The target is a response regulator transcription factor from Eggerthellaceae.

Target sequence: SRRGHRRVRQPPCARWWSAPKAPTPPVPPEKARAGRFKRACEQVANRYLLSKKETEVLFLLAKGRNAAYIQEQLYISEGTARTHMRHIYKKLDIHTQQELMDLVETANGE

Starting minibinder: PTAEDFYRSRPEYARIIAEGGERALLQVMSAILDDFPEHAEEVIEFLRDLLRRMKNPRMREMIREELRDWEKIRRENEARRRAQ

Backbone model:
């Protein structure tokens, strides 16, 4: 009905997190490696309840990018970037970018 | 219906809280603040109410920090809009 369309009733967790969806078609080995890394970041983000914005920051941190690169790429202030990074570290219960990279590498190796 | 009603009435939130407790709930609220700013006032009011009821000192500090972080981001976003 018209009322049901305007009031979208959906679980917020399902919209943000990488739940299993339709099967992904096969890809070449080089693209499969890149896609696996992205999925590893998404799995980490989903497991630890990161926001969409935090997931974007996670992806760049996991590639070894620094705060200045993140500020430029995401068009955010230093303060905002630092806050997102602190939230990520807290949610993952880690303290360093190396720990973050190691955590994503473990998920990637699966 | 408020954002609070939405979160409290959803079975997936109840499961998340049962599995991860109040820390998991706070992480969900943090994510909603980032992704759904149109619900920010409702989430902030929920967090303030939770802080009043919360007895665990570590959880209280985590809630306070979330409120401070949100205010900082909100101020920076407002400042950028005014500078346009």
């Amino acid at each position: 009905s018209r009322r049901g369309h305007r009031r979208v009733r959906q679980p917020p967790c399902a919209r943000w997190w990488s739940a299993p969806k339709a099967p992904t078609p096969p890809v070449p080995p080089e693209k499969a490696r890149a896609g696996r890394f992205k999925r590893a970041c998404e799995q980490v983000a989903n497991r630890y309840l990161l926001s969409k914005k935090e997931t974007e920051v996670l992806f760049l941190l996991a590639k070894g990018r620094n705060a200045a690169y993140i500020q430029e790429q995401l068009y955010i202030s230093e303060g905002t970037a630092r806050t997102h990074m602190r939230h990520i570290y807290k949610k993952l219960d880690i303290h360093t970018q190396q720990e973050l990279m190691d955590l994503v590498e473990t998920a990637n190796g699966e | 219906p408020t954002a609070e009603d939405f979160y409290r009435s959803r079975p997936e939130y109840a499961r998340i809280i049962a599995e991860g407790g109040e820390r998991a709930l706070l992480q969900v609220m943090s994510a909603i603040l980032d992704d759904f700013p149109e619900h920010a006032e409702e989430v902030i009011e929920f967090l303030r109410d939770l802080l009043r009821r919360m007895k665990n000192p570590r959880m209280r500090e985590m809630i306070r920090e979330e409120l401070r972080d949100w205010e900082k981001i909100r101020r920076e976003n407002e400042a950028r809009r005014r500078a346009q």

Every structure and effect described here comes from a model's predictions, and real binding may differ.

## Trial 1: I16F

Binder Ile16, in helix 2, only grazes the target's Cys13 and Leu49. What happens when an aromatic ring takes its place?

Predicted binding is much stronger, and I16F enters the running best. The pose shifts, with Phe16 resting against the target's Tyr48 and Leu49. Binder Val28 also meets Leu49, and binder Gln27 gains a hydrogen bond to the backbone of Tyr48. The larger side chain probably reaches a hydrophobic patch that isoleucine could only skim.

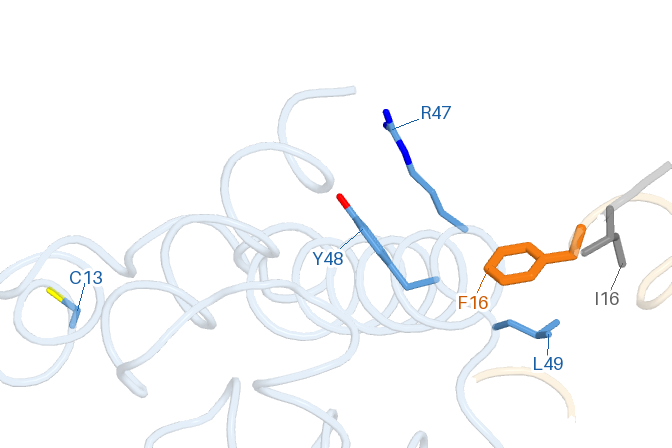
I16F is shown with the old side chain in gray, the new one in orange, and target residues Cys13, Arg47, Tyr48 and Leu49 in blue. Only one of the repeated predictions is pictured each time, with dashes for its possible hydrogen bonds; some don't hold up in repeat predictions, and the text doesn't count them.

## Trial 2: D34Y and D69K

Binder Asp34, in helix 3, hydrogen-bonds to the target's Ser51 but lies near the like charge of Glu54. Binder Asp69, in helix 5, touches target Thr83, forms a salt bridge with Arg86 and hydrogen-bonds to His87. How does the design fare with tyrosine and lysine in their places?

The pair is strongly disfavored by the calculation, which no longer places the binder with confidence. Lysine may be repelled by target Arg86, and tyrosine may be too bulky beside Ser51, but their effects cannot be separated.

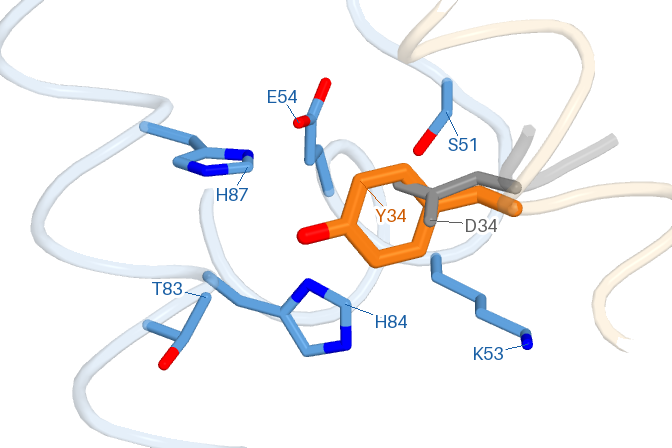
D34Y is shown with target residues including Ser51, Lys53 and Glu54.

## Trial 3: Y13P

Binder Tyr13, in helix 2, lies against the target's Leu49. What would proline do here?

The variant ranks far lower. Pro13 has no lasting contact, and in the shifted pose binder Phe16 loses target Tyr48 and Leu49, although binder Gln27 and Ala31 gain contacts. Proline removes the aromatic ring and lacks a backbone hydrogen-bond donor, so it may also distort the helix carrying Phe16.

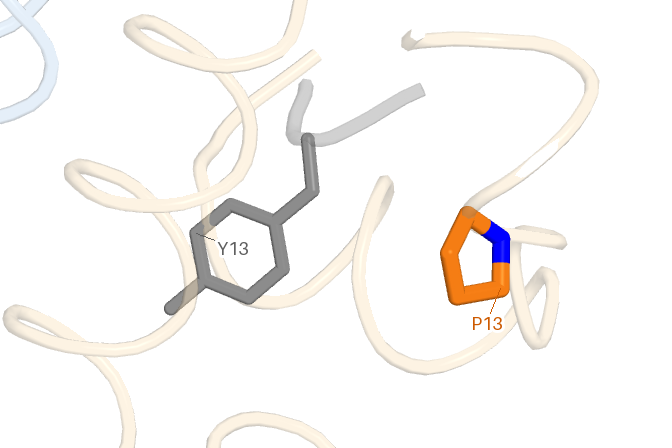
Y13P is shown, with no target residue near enough to draw.

## Trial 4: D35H

Binder Asp35, in helix 3, sits against the target's Ser51 and Lys52 and hydrogen-bonds to the backbone of Lys52. How does histidine compare?

Predicted binding is greatly reduced. The binder adopts a different pose, in which His35 holds no stable contact. A short carboxylate is well suited to accepting a backbone hydrogen bond, and a bulkier, mostly neutral ring probably cannot reproduce that fit.

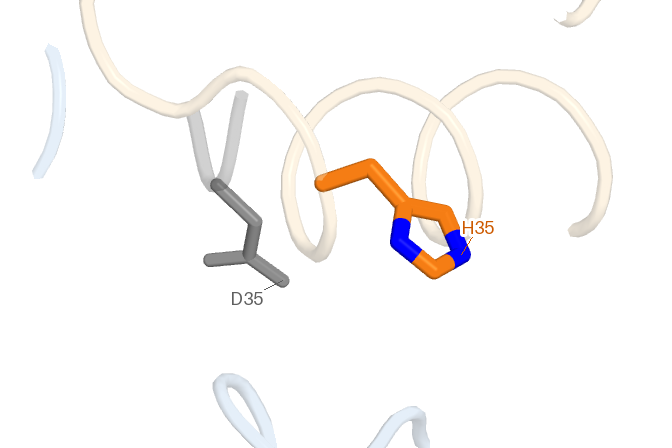
D35H is shown, with no target residue within drawing range.

## Trial 5: L67I and K72F

Neither Leu67 nor Lys72, both in the binder's helix 5, keeps a contact with the target. What follows from making them isoleucine and phenylalanine?

Together they are predicted to boost binding, and both join the running best. Ile67 still makes no steady contact, while Phe72 lies on the target's Gly79. Binder Ser30 gains a hydrogen bond to target Lys91, and binder Glu76 loses one to Thr80. Glycine leaves room for a ring to approach the backbone, but this trial cannot assign the gain to either substitution.

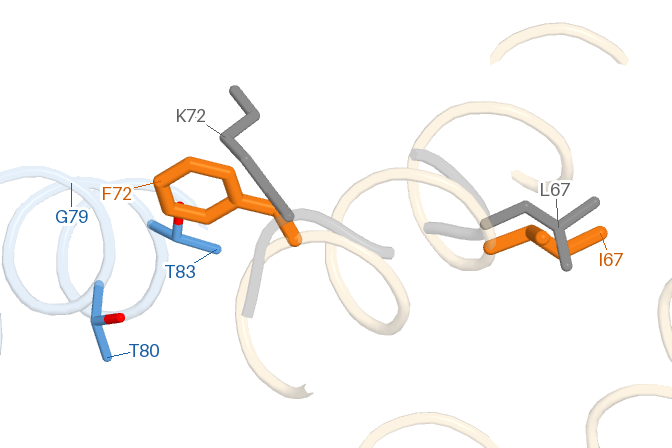
K72F and L67I are shown with target Gly79, Thr80 and Thr83.

## Trial 6: R23E

Binder Arg23, in helix 3, donates a hydrogen bond to the backbone of the target's Lys90. What comes of reversing its charge?

Predicted binding is far weaker, and no reliable pose emerges. A negative charge might seem a good match for a lysine, but the original bond is to the backbone. Glutamate cannot donate to a backbone carbonyl, which may explain the loss.

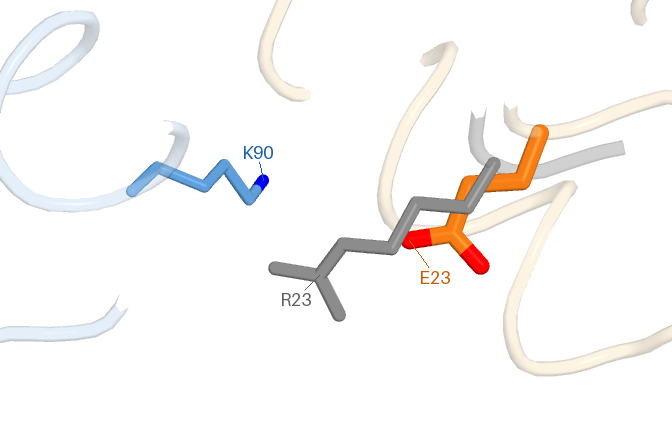
R23E is shown beside target Lys90.

## Trial 7: D35E

Binder Asp35 still touches the target's Ser51 and Lys52, with its hydrogen bond to the Lys52 backbone. What if the charge stays and the side chain grows by one carbon?

The design ranks far lower, and its placement becomes uncertain. Taken with the histidine result, this suggests that charge alone is not enough: in this pose, the site seems to need aspartate's short reach.

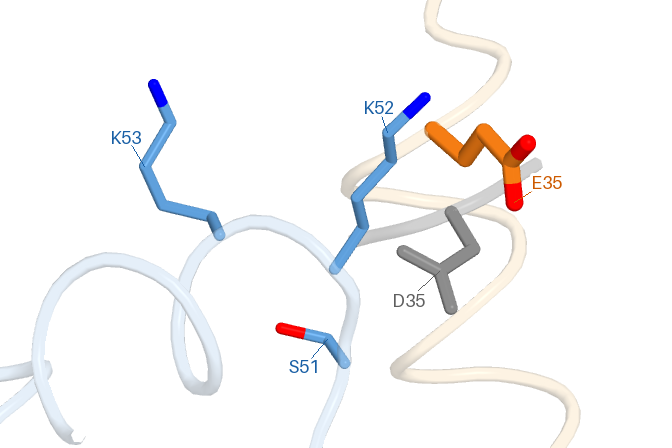
D35E is shown with target Ser51, Lys52 and Lys53.

## Trial 8: Q27R

Binder Gln27, in helix 3, hydrogen-bonds to the backbone of the target's Tyr48 and leans on Lys91. How does arginine behave here?

It is disfavored by the calculation. The pose shifts, and Arg27 keeps the contact with target Lys91 but bonds to that residue's backbone instead of Tyr48's. The exchanged bond may hold the helix less well, and a positive charge beside a lysine could add a cost.

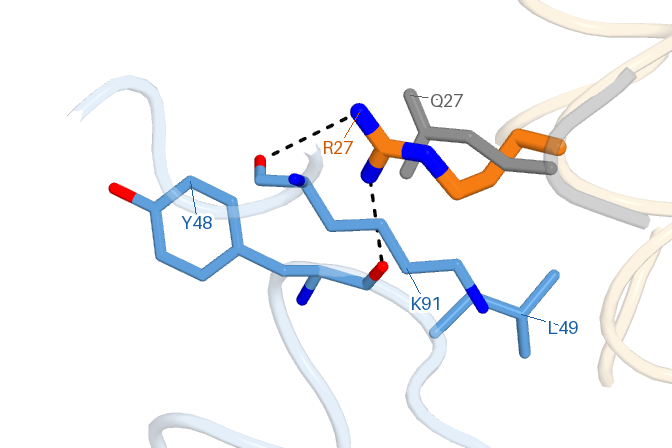
Q27R is shown with target Tyr48, Leu49 and Lys91.

## Trial 9: A31Y

Binder Ala31, in helix 3, just brushes the target's Leu49, Ser51 and Lys91. What does a much larger side chain do in this space?

It is predicted to diminish binding sharply. Yet Tyr31 presses against target Leu49, Leu50 and Ser51, and binder Phe16 gains a contact with target Trp16. The added contacts do not explain the result, though the ring may crowd a place where the helix needs to sit close.

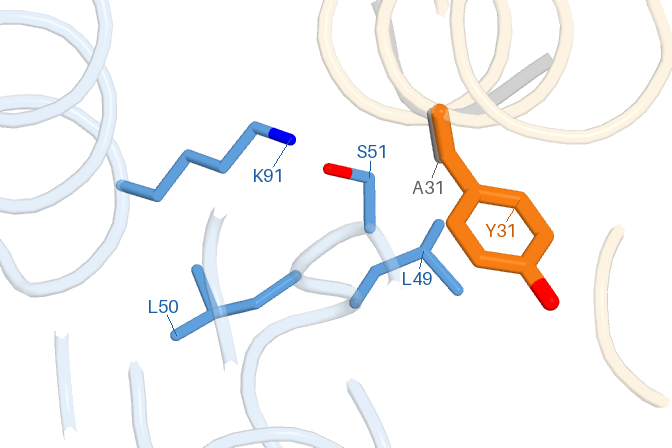
A31Y is shown with target Leu49, Leu50, Ser51 and Lys91.

## Trial 10: S30E and A31Y

Binder Ser30 hydrogen-bonds to the target's Lys91, next to the light contacts of binder Ala31. What happens when the tyrosine at 31 comes with a glutamate at 30?

Predicted binding is again much weaker, this time without a trustworthy pose. Glutamate could in principle pair with target Lys91, but it brings no rescue. Since A31Y alone carries a large penalty, little can be concluded about S30E itself.

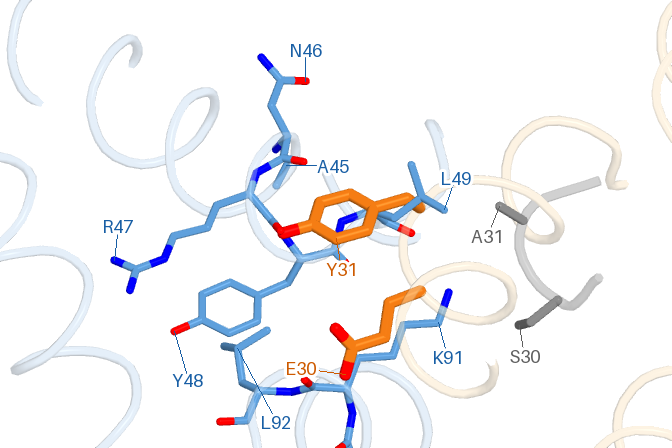
S30E and A31Y are shown with target residues including Tyr48, Leu49, Lys90 and Lys91.

## Trial 11: F72N

Binder Phe72 covers the target's Gly79. What changes with a small, polar asparagine?

Predicted binding is essentially unchanged, and the running best keeps Phe72. Asn72 makes no persistent contact, while binder Glu76 regains its hydrogen bond to target Thr80. Either that bond compensates, or the ring contributes little.

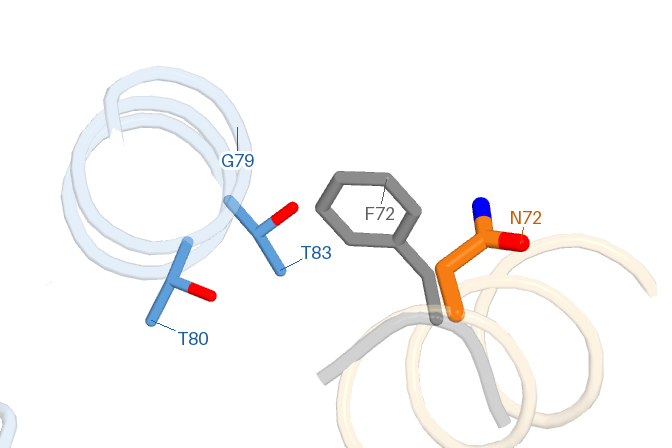
F72N is shown with target Gly79, Thr80 and Thr83.

## Trial 12: S30H

Binder Ser30, in helix 3, offers its hydroxyl to the target's Lys91. How does histidine do when it is the only substitution?

The variant ranks lower. His30 hydrogen-bonds to target Glu54 and touches His87, but the bond to Lys91 is gone. Finding new partners does not guarantee a gain, and serine may simply fit better among these polar side chains.

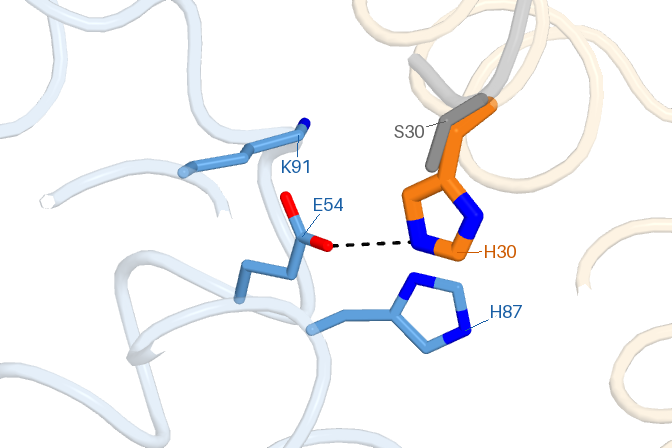
S30H is shown with target Glu54, His87 and Lys91.

## Trial 13: P37A

Binder Pro37 sits in a loop after helix 3 and has no regular contact with the target. What is the effect of alanine here?

Predicted binding is improved, and P37A is carried into the running best. Ala37 only skims target Thr80, but the pose shifts, bringing binder Leu26 against target His87, Lys90 and Lys91. Binder Tyr13 and Phe16 leave target Leu49, and binder Gln27 loses its bond to the Tyr48 backbone. The benefit is probably indirect: removing proline's constraint may let helix 3 settle differently.

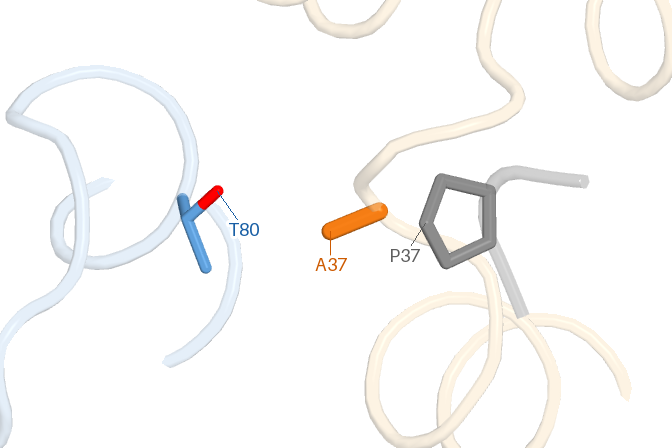
P37A is shown near target Thr80.

## Trial 14: E66I

In the new pose, binder Glu66 in helix 5 forms a salt bridge with the target's Arg86 and hydrogen-bonds to His87. What happens with nonpolar isoleucine?

The design ranks about level, so Glu66 stays. Ile66 has no stable contact, and binder Glu65 also loses its salt bridge to target Arg86. However, binder Asp69 now lies against Arg86 and binder Ser30 bonds to target His87, so other residues may make up the difference.

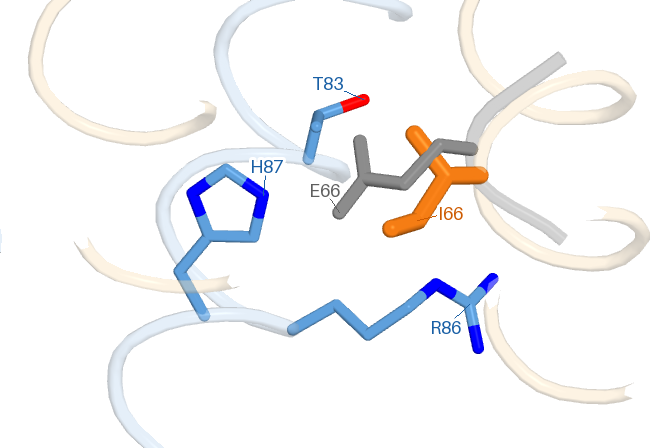
E66I is shown with target Thr83, Arg86 and His87.

## Trial 15: E65D

Binder Glu65, in helix 5, makes salt bridges with the target's Arg86 and Lys90. What does shortening it do?

Predicted binding holds roughly steady, and the substitution is not kept. Asp65 makes only glancing contact with target Arg86, and both bridges disappear. Binder Glu66 and Asp69 also pair with that arginine in the running best, which may make any one acid dispensable.

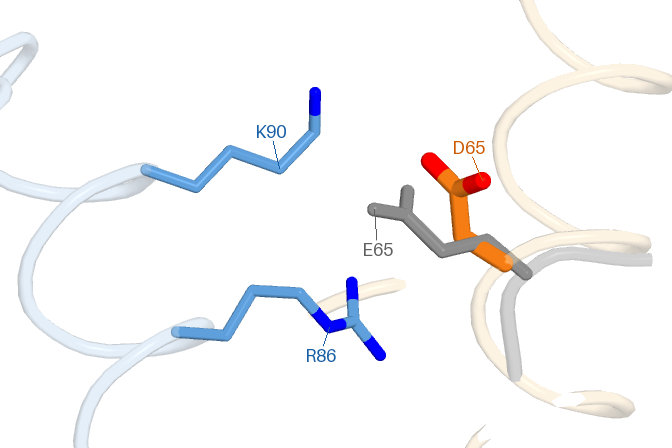
E65D is shown with target Arg86 and Lys90.

## Trial 16: R80H

Binder Arg80, toward the end of helix 5, lightly touches the target's Ser77. How does the calculation treat histidine?

It shows no real preference, and Arg80 remains. His80 keeps no contact, while binder Leu33 picks up one with target His87. Position 80 appears too peripheral to matter much.

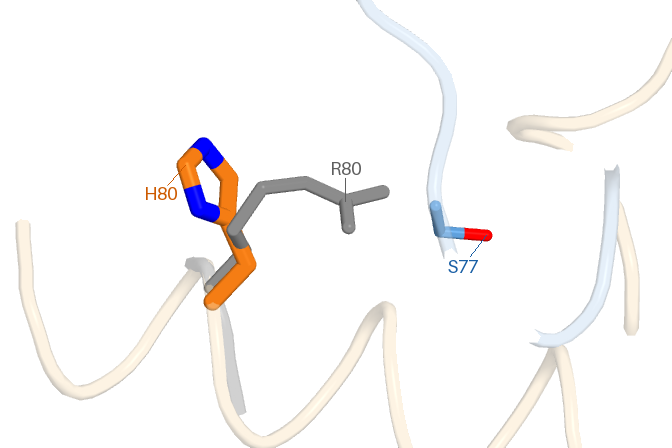
R80H is shown near target Ser77.

## Trial 17: L33P

Binder Leu33, in helix 3, nestles against the target's Thr80, Thr83 and His84. What does proline make of this position?

Predicted binding is reduced. Pro33 no longer holds those contacts, binder Asp34 trades its bonds to target Ser51 and the Lys52 backbone for one to His84, and binder Ser30 loses its bond to target Glu54. Proline probably both removes useful packing and disturbs the helix, which new contacts with target His87 and Arg82 do not offset.

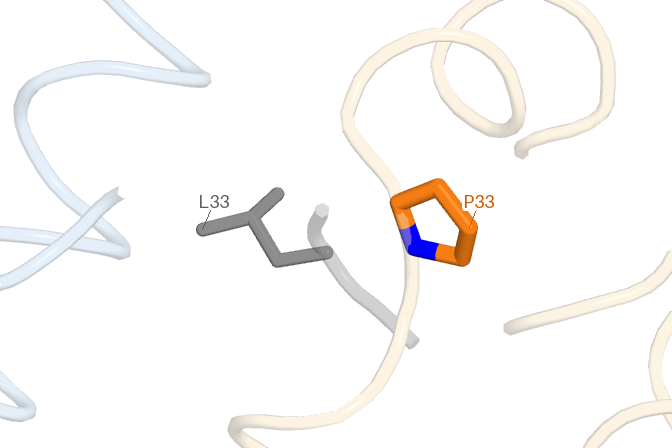
L33P is shown, with no target residue close enough to include.

## Trial 18: F72A

Binder Phe72 now rests on the target's Glu78 and Gly79. What if it is trimmed to alanine?

Predicted binding is about the same, and the substitution is not adopted. Ala72 loses those contacts, and binder Glu76 loses its bond to the backbone of target Glu78. Together with the asparagine result, this suggests that the ring is optional.

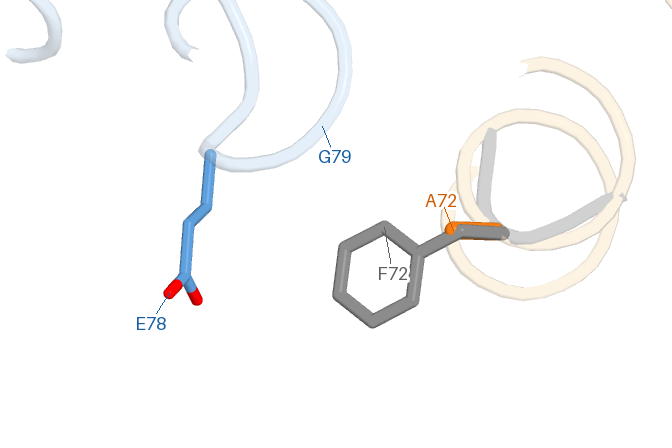
F72A is shown with target Glu78 and Gly79.

## What the target wants

The overall best design carries I16F, P37A, L67I and K72F. It ranks far higher than the start, and its interface is predicted with confidence.

Final sequence: PTAEDFYRSRPEYARFIAEGGERALLQVMSAILDDFAEHAEEVIEFLRDLLRRMKNPRMREMIREEIRDWEFIRRENEARRRAQ

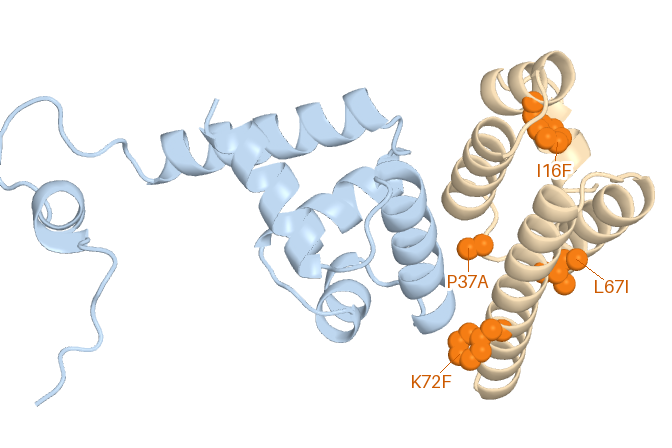
The final complex is shown with the target in pale blue, the binder in pale orange, and the side chains that differ from the start as orange spheres.

The predictions favor an interface carried by binder helices 3 and 5. Helix 3 supplies hydrophobic packing, with Leu26 against target His87, Lys90 and Lys91, and Leu33 against Thr80, Thr83 and His84. It also supplies neutral or acidic hydrogen-bonding groups: Gln27 for the backbone of target Leu49, a small Ser30 for Glu54 and Lys91, and Asp34 for Ser51 and the backbones of Lys52 and Lys53.

On helix 5, binder Glu65, Glu66 and Asp69 surround the target's Arg86, although Glu65 or Glu66 can be replaced singly at little predicted cost. Binder Ile73 lies on target Gly79 and Thr80, and binder Glu76 bonds to Ser77 and the neighboring backbone. Binder positions 72 and 80 tolerate the substitutions tried.

The predictions also favor alanine over proline in the binder's loop at 37. Before that substitution shifts the pose, they favor an aromatic ring at 16, arginine over glutamate at 23, and aspartate at 35, though none of these keeps a steady contact in the final model. They disfavor proline at helical positions 13 and 33, bulky rings at 30 and 31, arginine at 27, and replacing the aspartates at 34 and 69 together with tyrosine and lysine.